Single and paired substitutions in a nanobody against an Fe-S metabolism protein

The target is the Fe-S metabolism associated domain-containing protein from Desulfobaculum bizertense, and the binder is a nanobody.

Target sequence, numbered sequentially from its first residue: MSIEQRQEQILKTLNAFPNASDRYEYIIERGITQPQMDESERAKALRVPECKTGIWMNMSHDGKTLSLRLDSDSIIMRGILSLIQSVFHGADCTELENAAFTLHEAMDIGDFMNSDRAQGLSQLMQRIRHAASS

Starting binder sequence, numbered the same way: QVQLQESGGGLVQAGGSLRLSCAASGRGFSILIGGWYRQAPGKERELVATIENSGGTDYADSVRGRFTIARDNAKNTVYLQMNSLNPEDTAVYYCNALARLPGTTRYTFYWGQGTQVTVSS

Predicted starting complex, target first:
């Protein structure tokens, strides 16, 4: 599936919930089940500096396929990051330059997800696009 | 059984402050995520603030800078300090907690009964 198709499936899943509380609970459940990096893995990862909440990113590519692993100490953020990871991990690097990155807007579950998270996610998305371009 | 009890609501004039408390009672559980929701008449319940066991906090944009969520783990209590209140903050405020009971592997959301906050102009 393309990056666009993966994002569309996540949007469909999130929009199928009847209210923002159910969407919030879904994100929390993903955060609980998302495996955390151990200390050795975190030591090799980039700590994303623009976010107060600790976000660790291990990102690489072989010119064709993106490898992406994301982690956080926050359960809520891990849930959000698990969705981002499911879209971009294993993606074709040539898709990244031309893909619309709409996921951060879609994961703003109305007014329940605050603007600081939306901005932090936008910075994370910029890093994903930039790293694949360089 | 986990029971959540809100307190600290009431009537206050615009520009005033209130501090809500949510005390959790019950045997041997810990709150993983605590939160405050509110529901005004004719509106859906909306998330106001959350606090994780790690200390991380999040706020709805409408209350950012005015409300502060805090927790006291020794007392199993979550607080909401509400400053610079305006009439649009009038609502029933509900405490909510995600917790796991001892001897179980599931996390469950528990809800308080609500406390009324009324802000007059």
């Amino acid at each position: 599936m393309s990056i666009e198709q993966r994002q569309e499936q996540i949007l469909k899943t999130l929009n199928a919930f009847p209210n923002a509380s159910d969407r919030y609970e879904y994100i929390i459940e993903r955060g609980i089940t998302q495996p955390q990096m151990d200390e050795s893995e975190r030591a090799k990862a980039l700590r994303v500096p623009e976010c107060k909440t600790g976000i660790w990113m291990n990102m690489s590519h072989d010119g064709k396929t993106l490898s992406l692993r994301l982690d956080s100490d926050s359960i809520i953020m891990r849930g959000i990051l698990s969705l981002i990871q499911s879209v971009f991990h294993g993606a074709d690097c040539t898709e990244l330059e031309n893909a619309a990155f709409t996921l951060h807007e879609a994961m703003d579950i109305g007014d329940f997800m605050n603007s600081d998270r939306a901005q932090g996610l936008s910075q994370l998305m910029q890093r994903i696009r930039h790293a694949a371009s360089s | 059984q986990v029971q959540l009890q809100e307190s600290g609501g009431g009537l206050v004039q615009a520009g005033g402050s209130l501090r809500l408390s949510c005390a959790a009672s019950g045997r041997g559980f810990s709150i993983l995520i605590g939160g405050w929701y509110r529901q005004a008449p004719g509106k859906e319940r909306e998330l106001v603030a959350t606090i994780e066991n790690s200390g991380g906090t999040d706020y709805a944009d409408s209350v950012r800078g005015r409300f502060t969520i805090a927790r006291d783990n020794a007392k199993n209590t979550v607080y909401l300090q509400m400053n610079s209140l305006n009439p649009e903050d009038t609502a029933v405020y509900y405490c909510n907690a995600l917790a796991r009971l001892p001897g179980t592997t599931r996390y469950t959301f528990y809800w308080g009964q609500g406390t009324q906050v009324t802000v007059s102009s």

Structures and outcomes alike are computed by a structure prediction model; no experiment has checked them, so whether any of these designs really binds is unknown.

What happens if the starting design takes two substitutions at once, I33Q in the first CDR loop and Y59D at the end of the second? The pair is predicted to be deleterious, and the starting design stays the current lead. In that lead, the binder's Ile33 packs against the target's Ile28, Ile75 and Ile76, while the backbone of the binder's Tyr59 hydrogen-bonds to the target's Asn114. With both changes, the model no longer settles on a dependable placement. A polar Gln probably suits a cluster of three isoleucines poorly, though the pair cannot show how much each change matters.

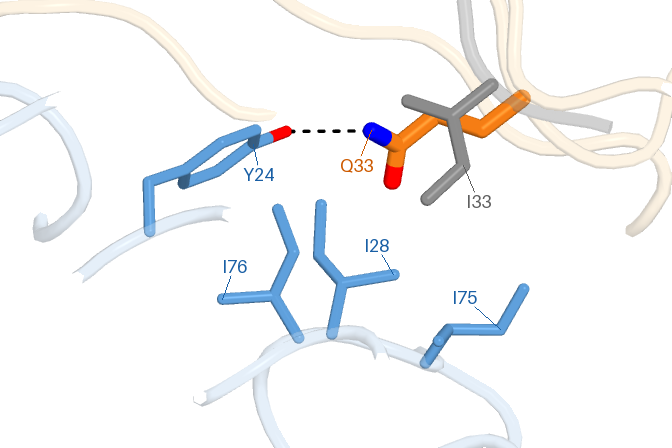
Close-up of I33Q, with the target's Tyr24, Ile28, Ile75 and Ile76 drawn. In every panel, a dashed line is a polar contact in that particular model; only those that persist from model to model count as bonds in the text.

Suppose instead that the second CDR loop changes at two places, E52K and Y59L. How does this candidate compare? It is predicted to be strongly deleterious, and the lead is unchanged. The binder's Glu52 hydrogen-bonds to the target's Ser74 and to the backbone of Ile75, and also packs along Ser74, Ile75 and Ile76. None of this can be read reliably in the new candidate. Lys reverses the charge at position 52, which likely disrupts that bonding, but Y59L may contribute too.

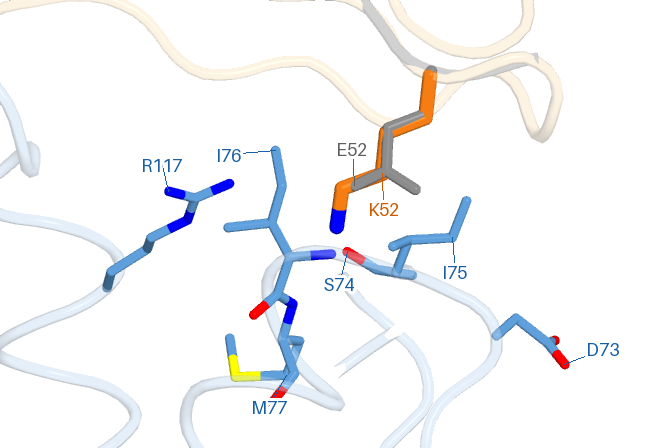
Close-up of E52K, laid onto the earlier design's pose, with the target's Asp73, Ser74, Ile75, Ile76, Met77 and Arg117 drawn.

Could an aromatic ring serve at position 52? The next candidate carries E52Y together with T50S, also in the second CDR loop. Predicted affinity decreases by a large margin, so the lead remains as it was. Before the change, the binder's Thr50 packs on the target's Tyr24, and Glu52 makes the contacts already described. Afterwards, no trustworthy pose emerges. Tyr is bulkier than Glu and has no negative charge, a plausible reason for the loss, although T50S is not tested apart from it.

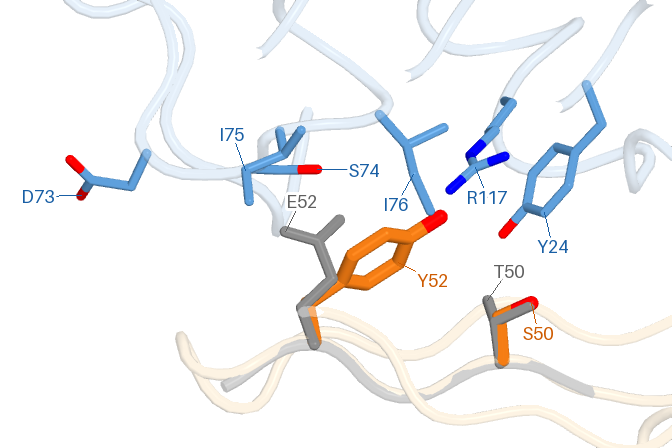
Close-up of E52Y and T50S, laid onto the earlier design's pose, with the target's Tyr24, Asp73, Ser74, Ile75, Ile76 and Arg117 drawn.

In the third CDR loop, the binder's Tyr107 packs on the target's Ile32. Does Y107L change the picture? It is predicted to be neutral, and the lead does not change. Leu107 still packs on Ile32. Both side chains offer hydrophobic surface to an isoleucine, which probably explains why one can stand in for the other here.

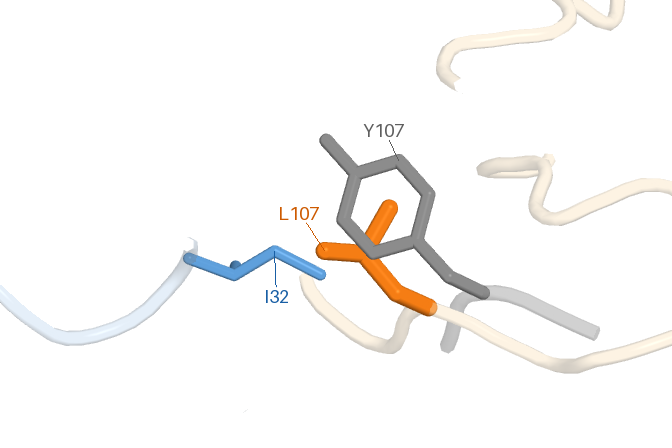
Close-up of Y107L, with the target's Ile32 drawn.

Two positions further along the same loop sits the binder's Phe109, packed on the target's Glu25 and Ile28. What does F109W do? It is predicted to be beneficial, and the candidate becomes the current lead. Trp109 keeps the packing on Ile28, gives up that on Glu25 and gains a hydrogen bond to the target's Glu29. The binder's Asp58 also comes to pack on the target's Phe112. Trp pairs a large aromatic surface with a polar N-H group, so it can probably satisfy a greasy residue and an acidic one together.

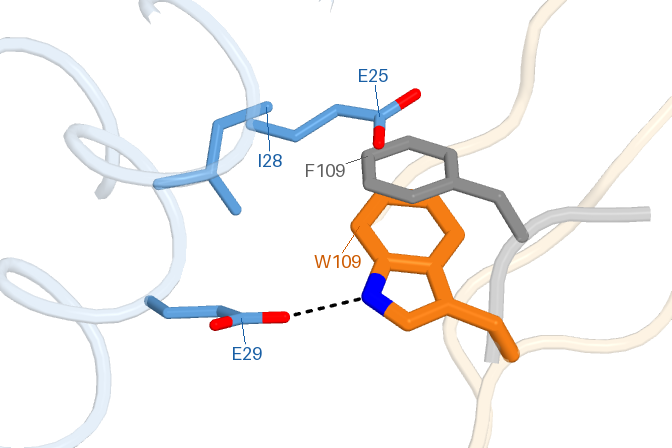
Close-up of F109W, with the target's Glu25, Ile28 and Glu29 drawn.

With Trp109 in place, consider L32H in the first CDR loop, where the binder's Leu32 packs on the target's Ile32 and Ile75. Is a polar ring acceptable there? The substitution is predicted to be neutral, and the lead stands. His32 keeps only a slight contact with Ile75. Elsewhere, the binder's Glu44 gains a hydrogen bond to the target's Asn19, Arg45 forms a salt bridge with the target's Glu25, and Glu52 packs on Ile76. These gains may offset the lost hydrophobic packing.

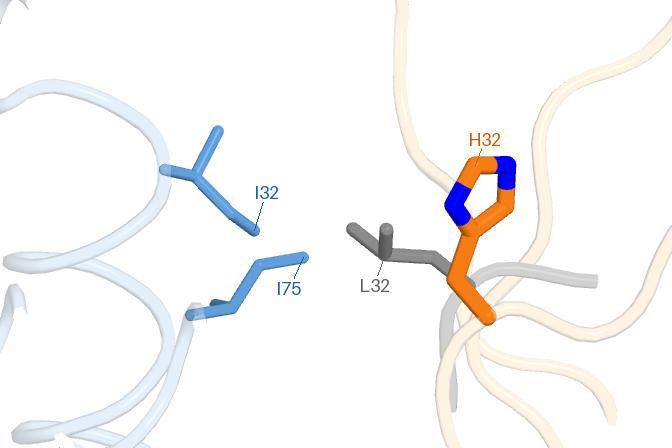
Close-up of L32H, with the target's Ile32 and Ile75 drawn.

Next, two loops change together: G56F in the second CDR, where Gly56 has no steady contact with the target, and W109P in the third. Where does this leave the design? The pair is predicted to be beneficial, and both substitutions are carried forward in a new lead. Phe56 packs on the target's Ser74, while Pro109 keeps only a light touch on Glu25, losing the packing on Ile28 and the hydrogen bond to Glu29. The whole pose shifts. The binder's Glu52 now also bonds to the backbone of Ile76, and Asp61 to that of Ser115, while Asp58 no longer packs on Phe112. The new contact from Phe56 may help make up for what Trp109 gave, but the two effects cannot be separated.

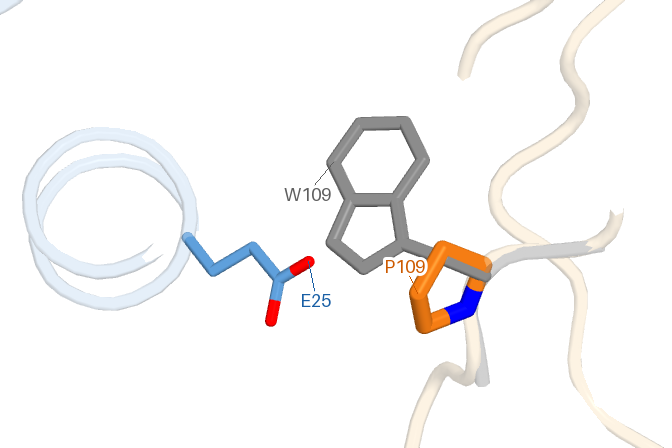
Close-up of W109P, with the old binder laid onto the new pose and the target's Glu25 drawn.

Two residues at the edge of the contact area come next: the binder's Asn53, lightly touching the target's Ile75, and Leu98, lightly touching Ile28. What do N53M and L98S do together? They are predicted to be deleterious, and the lead is kept. Met53 has no steady contact, and Ser98 touches Ile28 as lightly as Leu98 did. The binder's Thr50 gains packing on Tyr24, whereas Asp61 loses a hydrogen bond to the target's Ser115. These small shifts do not clearly account for the result.

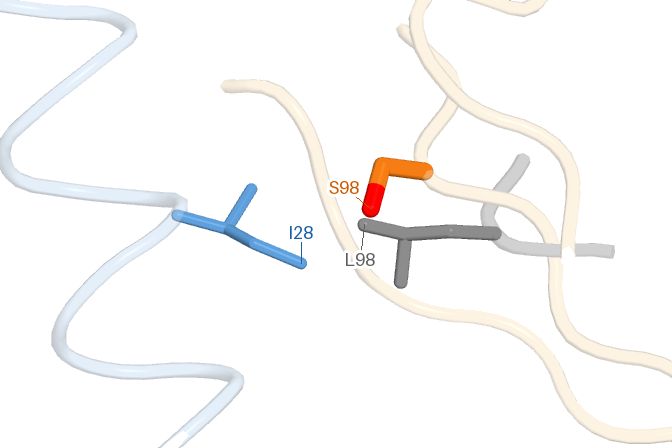
Close-up of L98S, with the target's Ile28 drawn.

What about E52W, this time with no second change to cloud the answer? It is predicted to be strongly deleterious, so Glu52 stays in the lead. There, Glu52 bonds to the target's Ser74 and to the backbones of Ile75 and Ile76, and packs on Ser74 and Ile75. With Trp the model finds no pose it can stand behind. A large, uncharged ring probably cannot replace a compact acid that makes several hydrogen bonds.

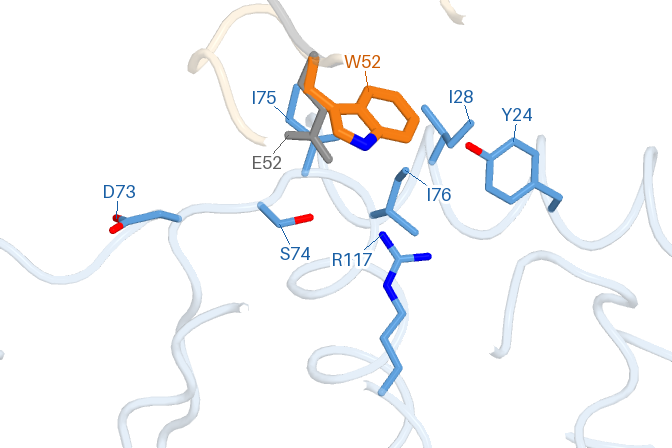
Close-up of E52W, laid onto the earlier design's pose, with the target's Tyr24, Ile28, Asp73, Ser74, Ile75, Ile76 and Arg117 drawn.

In the current lead, the binder's Tyr107 makes only light contact with the target's Glu29 and Ile32. Does Y107N matter? Predicted affinity decreases, and Tyr107 is retained. Asn107 touches Ile32 slightly and no longer reaches Glu29. Asn is smaller and more polar than Tyr, so it likely offers Ile32 less hydrophobic surface, something the earlier Leu could still supply.

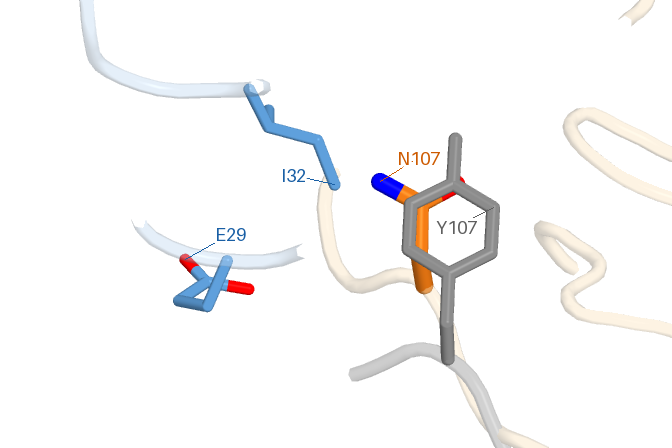
Close-up of Y107N, with the target's Glu29 and Ile32 drawn.

Consider now a gentler change at position 33, I33L, combined with Y59L. How does the pair fare? It is predicted to be strongly deleterious, and the lead is unaltered. Leu33 still packs on the target's Ile28 but loses Ile76. Leu59 lightly touches Asp111, and the backbone hydrogen bond from position 59 to Asn114 is gone, as is one from the binder's Asp61 to Ser115. The lost hydrogen bonds may weigh more than the mild swap at 33, but this candidate cannot prove it.

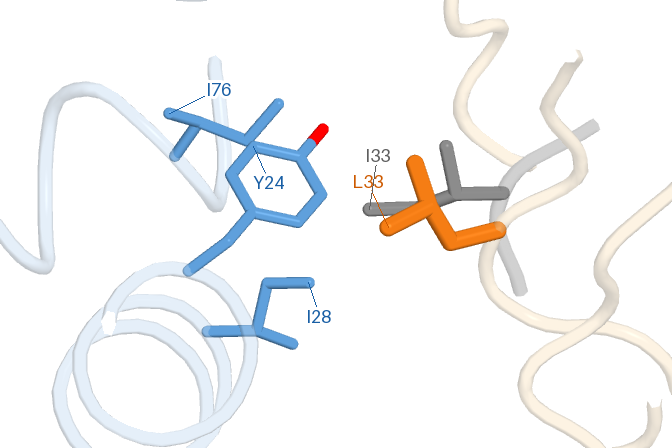
Close-up of I33L, with the target's Tyr24, Ile28 and Ile76 drawn.

Can position 52 accept His? Here E52H is paired with L32V in the first CDR. The candidate is predicted to be strongly deleterious and is not carried forward. Leu32 had packed on the target's Ile32 and Ile75, and Glu52 had held Ser74 and the neighboring backbone. Neither new residue can be placed with confidence. Losing the acid at 52 is a likely contributor, with the share due to L32V unknown.

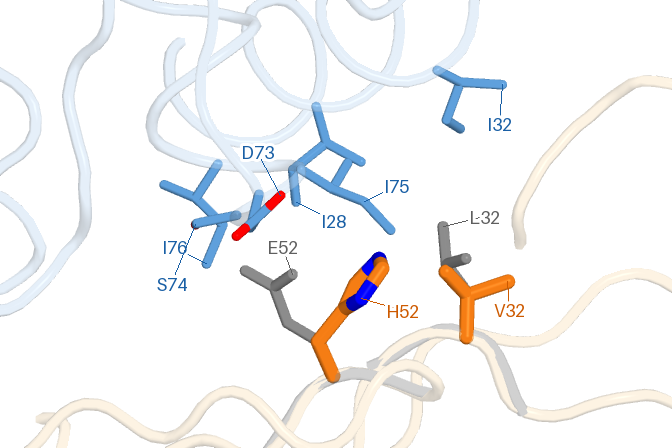
Close-up of E52H and L32V, laid onto the earlier design's pose, with the target's Ile28, Ile32, Asp73, Ser74, Ile75 and Ile76 drawn.

The binder's Phe56 packs on the target's Ser74, close to the acidic Asp73. What does F56R do? It is predicted to be strongly deleterious, and Phe56 stays. Arg56 does form a salt bridge with Asp73 and still packs on Ser74, but the binder's Glu52 loses its hydrogen bond to the backbone of Ile76. That one loss seems too small to explain so large a drop.

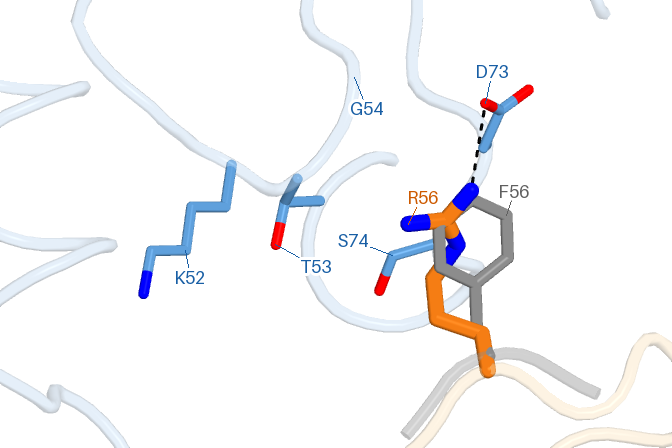
Close-up of F56R, with the target's Lys52, Thr53, Gly54, Asp73 and Ser74 drawn.

Back in the third CDR, what if L98V and P109W arrive together? The pair is predicted to be beneficial, and both enter the new lead. Val98 packs on the target's Ile32, where Leu98 only brushed Ile28. Trp109 packs on Glu25, Ile28 and Glu29 and hydrogen-bonds to Glu29. As the pose shifts, the binder's Tyr37 bonds to Glu25, Thr50 bonds to Tyr24, and Asp58 packs on Phe112. In exchange, Leu32 loses Ile75 and Asp58 loses its bond to Asn114; the binder's Glu46 also moves away from the like-charged Asp111. The broad aromatic surface of Trp likely contributes, though the share owed to Val98 is unresolved.

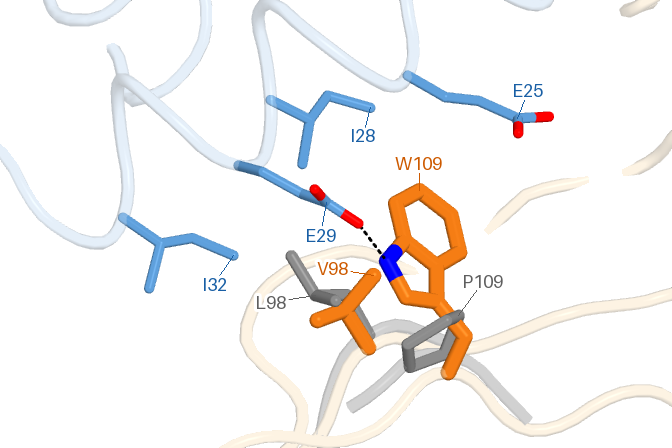
Close-up of P109W and L98V, with the old binder laid onto the new pose and the target's Glu25, Ile28, Glu29 and Ile32 drawn.

The binder's Arg100, also in the third CDR, just grazes the target's Ile32. Does R100Q make a difference? It is predicted to be neutral, and the lead keeps Arg100. Gln100 has no steady contact with the target. With so little contact to begin with, there was probably little to lose.

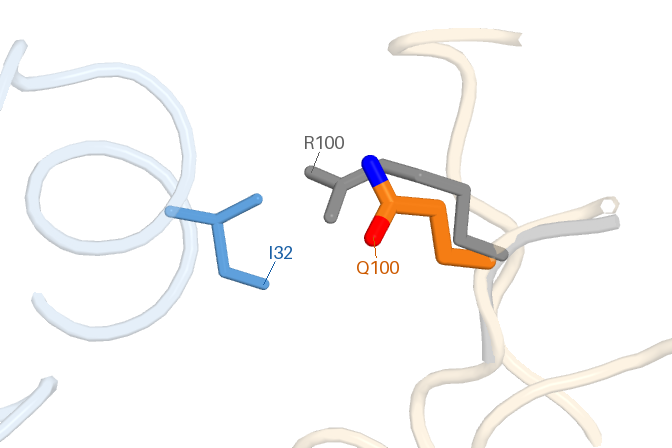
Close-up of R100Q, with the target's Ile32 drawn.

In the second CDR, the binder's Ser54 lightly touches the target's Asp73. What follows from S54G? Predicted affinity stays about the same, and the lead does not move. Gly54 makes no steady contact, so the slight touch from Ser was probably worth little.

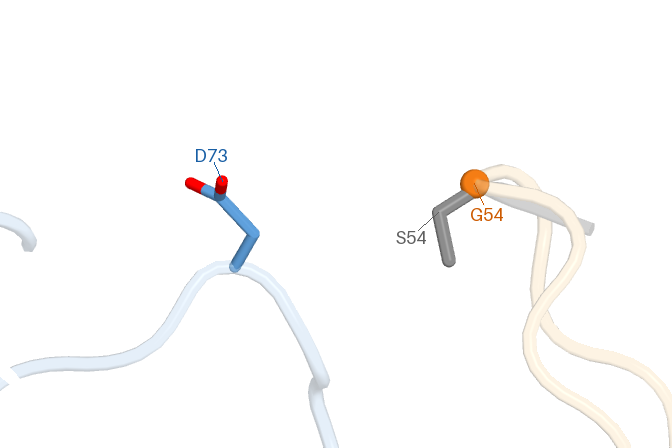
Close-up of S54G, with the target's Asp73 drawn.

Finally, take I31V and I33L together in the first CDR. Do these small hydrophobic swaps shift the balance? They are predicted to be neutral, and the lead stays as it is. Position 31 has no steady contact before or after. Leu33 keeps its packing on the target's Ile28 but loses Ile75, while the binder's Tyr107 gains packing on Thr33. All the side chains involved remain hydrophobic, which may be why little changes.

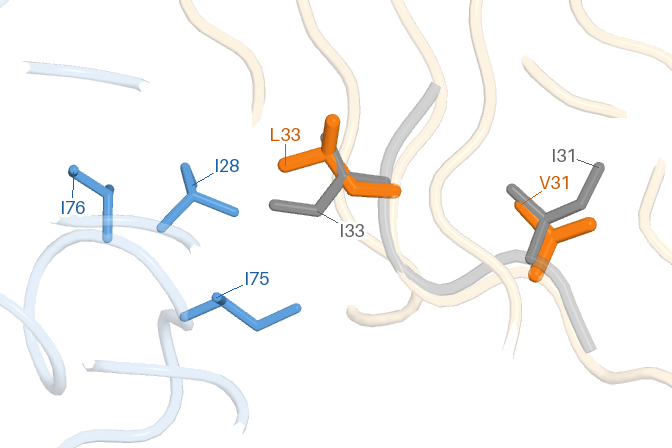
Close-up of I33L and I31V, with the target's Ile28, Ile75 and Ile76 drawn.

The overall best is therefore the candidate with G56F, L98V and F109W relative to the start, and its predicted improvement over that start is large.

Final binder sequence: QVQLQESGGGLVQAGGSLRLSCAASGRGFSILIGGWYRQAPGKERELVATIENSGFTDYADSVRGRFTIARDNAKNTVYLQMNSLNPEDTAVYYCNAVARLPGTTRYTWYWGQGTQVTVSS

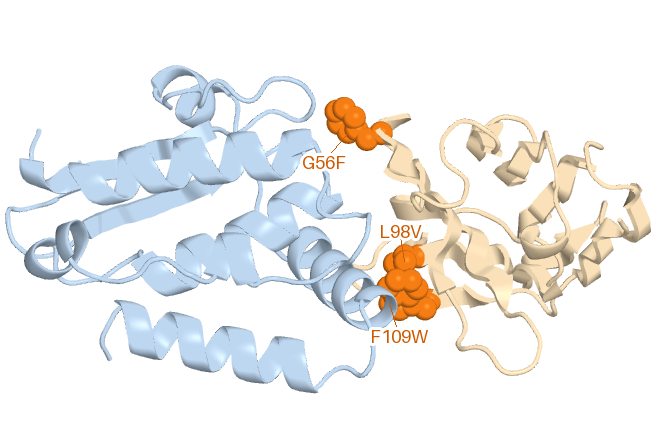
The whole final complex, with the target in pale blue, the binder in pale orange and the side chains that differ from the start as orange spheres.

What, then, do the predictions favor in a binder for this target? Above all, Glu at position 52, bonding to the target's Ser74 and the backbones of Ile75 and Ile76. Lys, Tyr, Trp and His all come out far worse there, and Trp does so on its own. At 109, they favor Trp over Phe beside Ile28 and Glu29; Pro appears only in a beneficial pair, so its own effect is open. At 56, Phe is much preferred to Arg, even with the target's Asp73 nearby, while its advantage over Gly rests on a paired change.

Position 33 seems to want a hydrophobic side chain facing Ile28: Leu is tolerated alongside I31V, while Gln appears only in a deleterious pair. Position 107 accepts Tyr or Leu near Ile32, but Asn is disfavored, with the caveat that Leu and Asn were tried in different leads. Tyr59 is best left alone, since every candidate that changes it does worse, though never by that change alone. Val98 comes with a beneficial pair and Ser98 with a deleterious one, which hints at a hydrophobic preference without proving it. Positions 54 and 100 look permissive. The binder's Asp58, in a predicted salt bridge with the target's Arg117, is never varied, so keeping it is a cautious choice rather than a tested one.